Minibinder variants against a SipL SPOCS domain

Our target is the SipL SPOCS domain-containing protein from Paenisporosarcina.

Target sequence: MNQVNWKLQEVFYFPESFGVPTNAARIEVKPQVEFQQVKGVSSLYGIYHIAAHVAFQPGECEHHGTSEWVSIEDLDMNGENGYFEYAVPLFVELPPNYVHGKVEPEIHLSDVNASVTDEKTLKVEWSVTCSYELPEPRESSSVEVFTEPVNSTSEENPVVKENVALPFFLSDLKDGYSVYEVK

Starting minibinder: GKFRIEFTKDLFKDQNAIQEAVREQPIEDVIDALQEQLAEARRESPRFAATFARQQEELAGVRASARGMPDIEVRRELRRLFQEMYHIVALQ

The predicted pose of the binder on its target:
């Protein structure tokens, strides 16, 4: 069994008229995921659905907004408490040697946490684990015969960056905040 | 006219537009718009047609139960369905 783990976060800011978010926020993040196999490429797709109850307190926070923060402009307000939902894109491409079998690939979320930043934004973090099975390797094989063509030509050494501190796992490919134009 | 939410290069702006439209429009108009857009998405996307068909069935369930649910809960379900549909469209 193979597992890949990565962390995601989203930073929300709110209209000044609501006040300042507090650390009493209650957050749920749930995956809504389907498996698809097209032209030999296997992937999981859907969303991370964030549902958030945020308590506000009096205060001023003026945000100039950065491209990395998400503006939540409309909340279901009940007194000092607001409710909102947000969908973060989920797209996980399984490795090319994945073979769909008895065990379905799974997405599991953990370590869901929310905190208020010094800029008075609400930061939501969660960890993602993708679990899947690969075919068993051949036994007793000591031969490099099935090593990929090393001079192969191209992508042969992408692992050269494995020790990079940057989180460019599958989540970097999902670019959930990229804009798509539809029609 | 019918309202339609156009995606931009900033996906979070589309979600704010969804939230605003679902809050401000009559529930029946929101349901009709979602039904029409799901049908269009299904026709234009053979890859995800089964997913959109499932969403159409979910929407039919929301429509059938809407009279028995508080308006705010109906709107939350419609908002979720719009979010799912637009994300899947964006994967194309």
């Amino acid at each position: 069994m193979n597992q890949v783990n990565w962390k995601l976060q989203e930073v929300f800011y709110f209209p000044e008229s609501f006040g300042v978010p507090t650390n009493a926020a209650r957050i749920e993040v749930k995956p809504q995921v389907e498996f698809q196999q097209v032209k030999g490429v296997s992937s999981l797709y859907g969303i991370y659905h964030i549902a958030a109850h945020v308590a506000f307190q009096p205060g001023e926070c003026e945000h100039h907004g950065t491209s990395e923060w998400v503006s939540i402009e409309d909340l279901d307000m009940n007194g000092e408490n607001g409710y909102f939902e947000y969908a973060v894109p989920l797209f996980v491409e399984l490795p090319p040697n994945y073979v769909h079998g008895k065990v379905e690939p799974e997405i599991h979320l953990s370590d869901v946490n929310a905190s208020v930043t010094d800029e008075k934004t609400l930061k939501v973090e969660w960890s993602v684990t993708c679990s899947y099975e690969l075919p068993e390797p051949r036994e007793s094989s000591s031969v490099e015969v099935f090593t990929e063509p090393v001079n192969s030509t191209s992508e042969e050494n992408p692992v050269v960056k494995e020790n990079v501190a940057l989180p460019f796992f599958l989540s970097d490919l999902k670019d959930g905040y990229s804009v798509y134009e539809v029609k | 006219g019918k309202f339609r939410i156009e995606f931009t290069k900033d996906l979070f702006k589309d979600q704010n537009a969804i939230q605003e439209a679902v809050r401000e429009q009559p529930i029946e108009d929101v349901i009709d718009a979602l039904q029409e857009q799901l049908a269009e998405a299904r026709r234009e996307s053979p890859r995800f047609a089964a997913t959109f068909a499932r969403q159409q069935e979910e929407l039919a369930g929301v429509r059938a139960s809407a009279r028995g649910m508080p308006d705010i809960e109906v709107r939350r379900e419609l908002r979720r369905l719009f979010q799912e549909m637009y994300h899947i469209v964006a994967l194309q």

Every structure and outcome here is a computed prediction, untested at the bench.

We begin with Q83M, which swaps an amide for a hydrophobic side chain in the binder's helix 4. The starting design cannot be placed reliably on the target, so we can't say what Q83 touches. With Q83M, predicted association seems to deteriorate. Placement stays uncertain, leaving no contacts to explain why. The start remains our parent, the best design so far, on which each step builds.

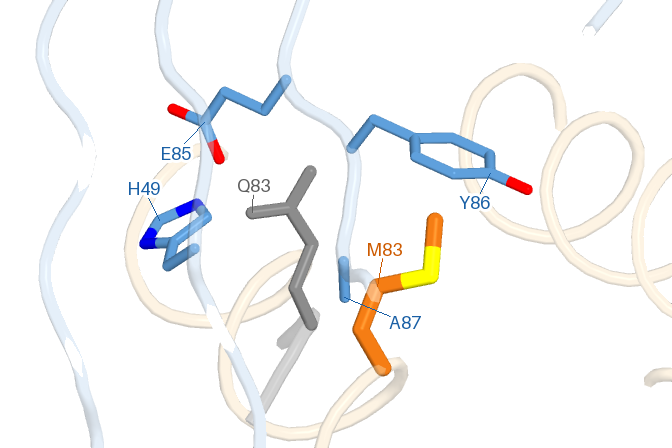
Q83M near target H49, E85, Y86 and A87, with the old side chain gray, the new one orange and target residues blue. These views use one predicted model apiece and draw its polar contacts as dashes; only those that persist from model to model count as bonds in the text.

Next, Q19R/R80G adds an arginine to helix 1 and removes one from helix 4, again with no known contacts. So here's the deal: this variant is predicted to bind worse. Its position is also unresolved, and we can't blame either mutation alone.

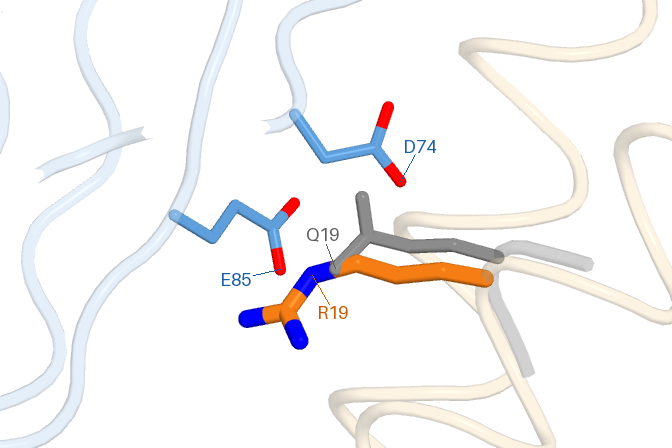
Q19R near target D74 and E85, with the old binder laid onto the new pose.

E44D shortens an acidic side chain in helix 2, whose partners are likewise unknown. Versus the parent, this is probably the weaker binder, as modelled. We still have no dependable structure to suggest a reason.

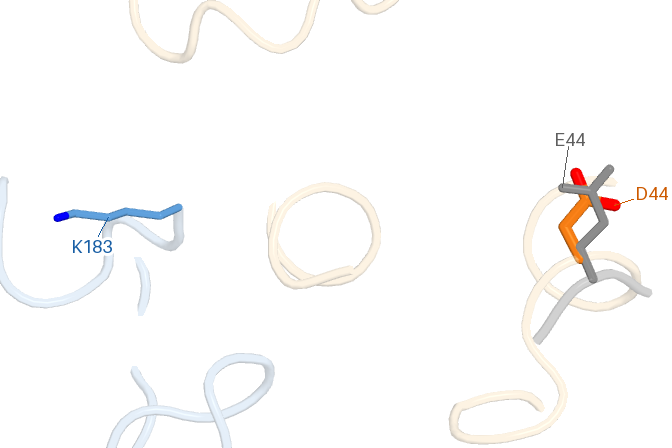
E44D beside target K183.

F12E replaces an aromatic ring in helix 1, also without assignable contacts, with a carboxylate. With F12E, computed association seems to improve, and this becomes the parent. We now have a credible pose: E12 rests against target V70 and S71 and hydrogen bonds to the S71 backbone. That bond, which a phenylalanine side chain cannot make, may help locate the helix.

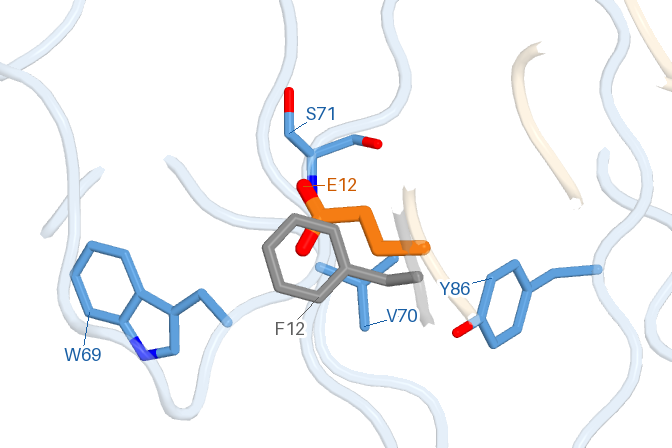
F12E among target W69, V70, S71 and Y86.

One turn along, binder N16 hydrogen bonds to the backbone of target S71 and E73 and leans on E73. N16G removes its side chain. Here's the deal with this one: predicted binding is far worse. The pose becomes uncertain again, plausibly because those bonds are gone, though glycine can also loosen a helix.

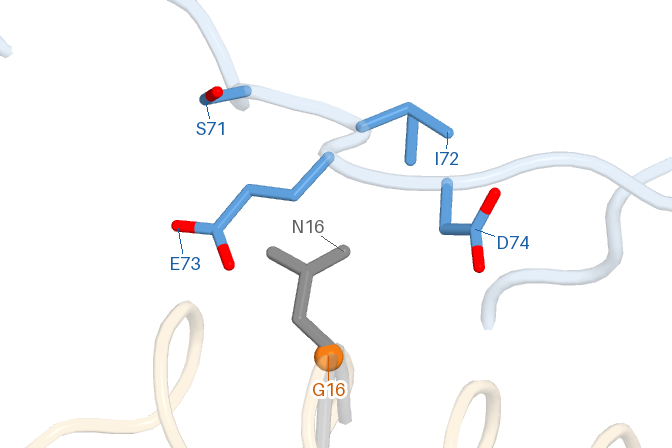
N16G beside target S71 through D74, with the variant laid onto the earlier pose.

E12R reverses the charge of the binder residue lying against target V70 and S71. Versus the parent, we expect it to be the weaker binder. No reliable placement emerges. Since both phenylalanine and arginine trail glutamate, this site may want a hydrogen bond acceptor.

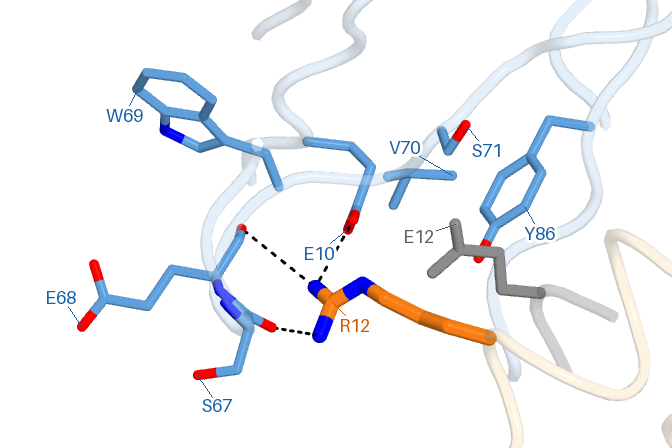
E12R near target E10, S67 through S71, and Y86.

E20R reverses another charge in helix 1, where E20 has no lasting target contact. With E20R, modelled association seems to improve, and we carry it forward. R20 forms a salt bridge with target E73, so a positive charge likely suits this acidic loop. Elsewhere, binder T51 gains a hydrogen bond to target E34, while binder R80 leaves target H49.

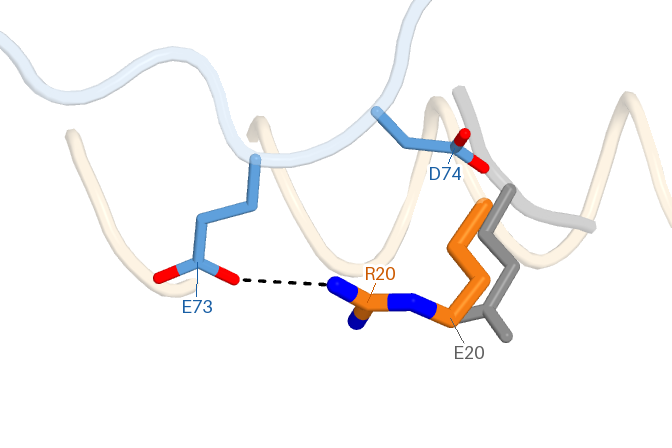
E20R beside target E73 and D74.

Over in helix 4, E84 touches and hydrogen bonds to target Q32, and E84Y puts an aromatic ring there. So here's the deal: the variant is predicted to bind far better, and it becomes the parent. Y84 lies against target Q32, G46 and I47 and hydrogen bonds to E34. Tyrosine probably covers more surface while replacing a negative charge near that glutamate with a donor. Binder R47 also gains a backbone hydrogen bond to target Q36, and binder R80 stops packing against target Q32.

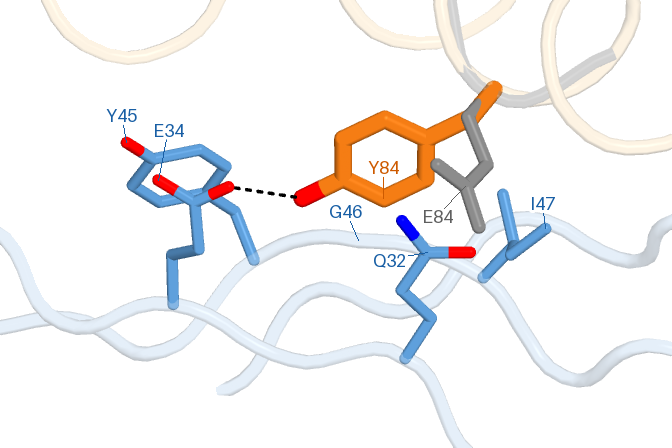
E84Y among target Q32, E34, Y45, G46 and I47.

N16Y brings tyrosine to helix 1, replacing the asparagine that holds the backbone of target S71 and E73. Versus the parent, this is predicted to be a far weaker binder. Y16 still touches E73 but makes neither bond, and binder E12 loses its grip on target S71. Binder Q19 switches backbone partners, from target D74 to E85, and binder I72 meets target D76. Taken with glycine, this suggests that position 16 needs asparagine's compact hydrogen bonding group.

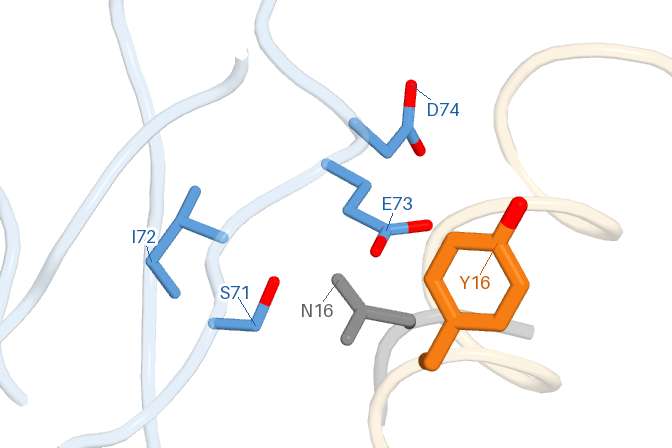
N16Y beside target S71 through D74.

Q19N shortens the helix 1 amide that bonds to the backbone of target D74. With Q19N, predicted association seems to hold. N19 bonds to the backbone of target E85 instead, perhaps an even trade. The parent keeps Q19.

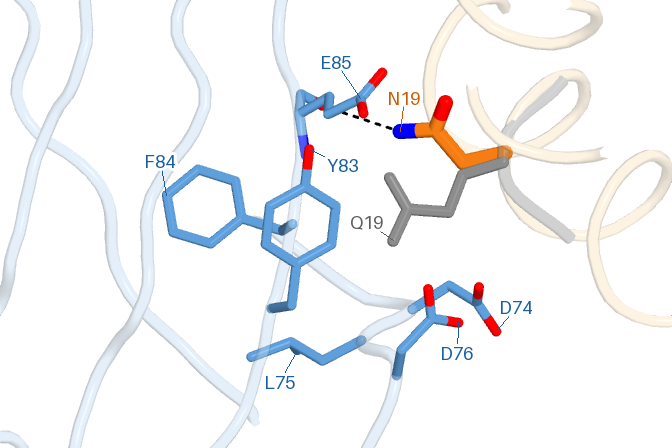
Q19N near target D74 through D76 and Y83 through E85.

In helix 4, R79 forms salt bridges with target D76 and E85, and R79Y removes that charge. The deal here is that computed binding is far worse. The pose shifts, with Y79 touching target H49, E85 and Y86 and bonding to the backbone of the latter two. Binder R20 gains a salt bridge to target D74, but binder L11 and Q83 lose contacts with target P89 and H49, respectively. The new interactions apparently cannot replace arginine's pairing with two acids.

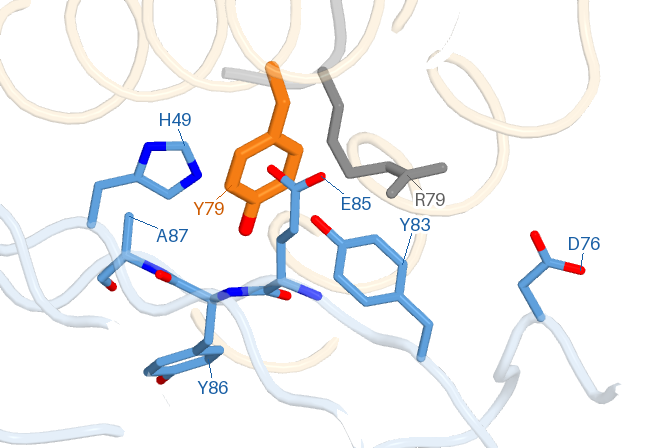
R79Y among target H49, D76, E85 and Y86.

A90S adds a hydroxyl near the end of helix 4, where alanine just grazes target V182. Versus the parent, the prediction is that it's probably the weaker binder. S90 finds no stable partner, and binder R23 stops packing against target D74. Serine may suit the helix or its nonpolar neighbor less, though these contacts explain little.

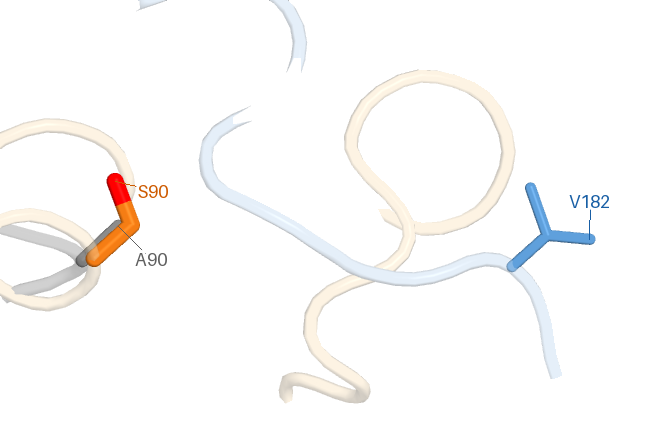
A90S beside target V182.

L11P/D14T changes two residues early in helix 1: L11 sits against target P89, while D14 has no regular partner. With this pair, modelled association seems to improve, giving us a new parent. In a shifted pose, P11 brushes target Y86 and T14 brushes target V182. Binder Q19 gives up its backbone bond to target D74, resting against that residue and bonding to D76 instead. The benefit may come from reseating the helix, but we can't credit either mutation alone.

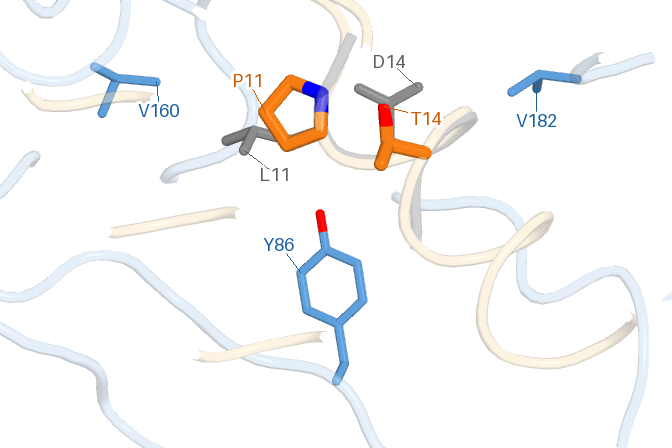
L11P/D14T with target Y86, V160 and V182, the old binder laid onto the new pose.

A21L/R79Y enlarges a helix 1 alanine that touches target Y180 and again replaces the arginine paired with target D76 and E85. So here's the deal: predicted binding is far worse. The binder adopts a different pose, where L21 has no consistent contact and Y79 bonds to target Q36 and touches Y45 and F169. R79Y was costly alone, so lost salt bridges are a likely contributor; the share due to A21L is unknown.

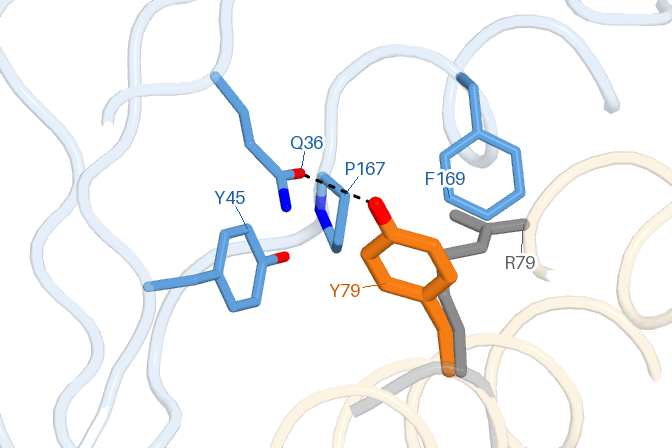
R79Y near target Q36, Y45, P167 and F169, with the old binder laid onto the new pose.

R76A trims a helix 4 arginine that lies against target Y83. Versus the parent, it is expected to bind more weakly. A76 only skims target E85, and the pose shifts, with target D76 gaining a salt bridge to binder R23 but losing its bond to binder Q19. Alanine is presumably too short to cover the tyrosine ring.

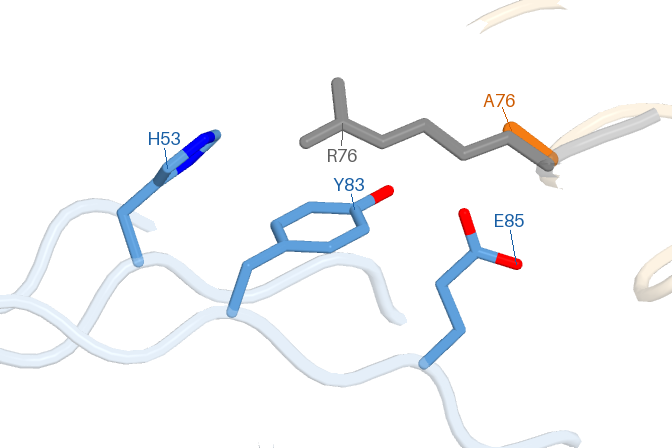
R76A near target H53, Y83 and E85.

L91R puts a charge at the tip of helix 4, where leucine contacts target Y45. With L91R, computed association seems to hold. The pose shifts, and R91 meets target F91 and forms a salt bridge with D172, which may offset the lost contact. The parent keeps leucine.

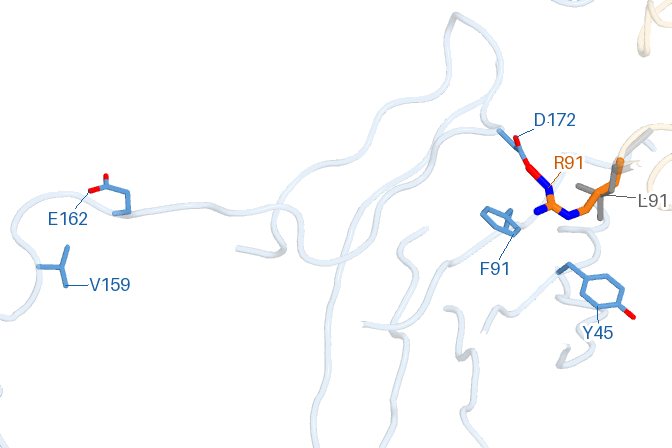
L91R among target Y45, F91, V159, E162 and D172.

The best design overall carries L11P/F12E/D14T/E20R/E84Y. It is predicted to bind far better than the start, with a confidently modelled interface.

Its sequence: GKFRIEFTKDPEKTQNAIQRAVREQPIEDVIDALQEQLAEARRESPRFAATFARQQEELAGVRASARGMPDIEVRRELRRLFQYMYHIVALQ

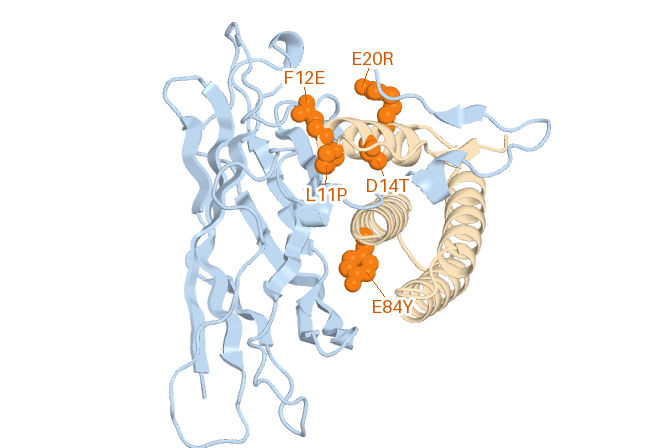
The whole final complex, with the target pale blue, the binder pale orange and side chains that differ from the start as orange spheres.

So what does this target want? Along its loop from V70 to D76, the predictions favor polar partners from binder helix 1: glutamate at 12 and asparagine at 16 for backbone hydrogen bonds, and arginine at 20 for target E73. Either amide serves at 19, and P11 and T14 are favored as a pair.

From helix 4, they favor tyrosine at 84 to pack and bond near target Q32 and E34, arginine at 79 for target D76 and E85, and a long side chain at 76 to reach target Y83. Position 91 accepts leucine or arginine. The modelled interface also pairs the backbone of binder K2 and R4 with the target strand at S178 and Y180, and sets binder H87 against target I47, A87 and P89, though no step tests those positions.

The predictions argue against glycine or tyrosine at binder position 16, phenylalanine or arginine at 12, and serine at 90, and against trading the salt bridges at 79 for an aromatic ring.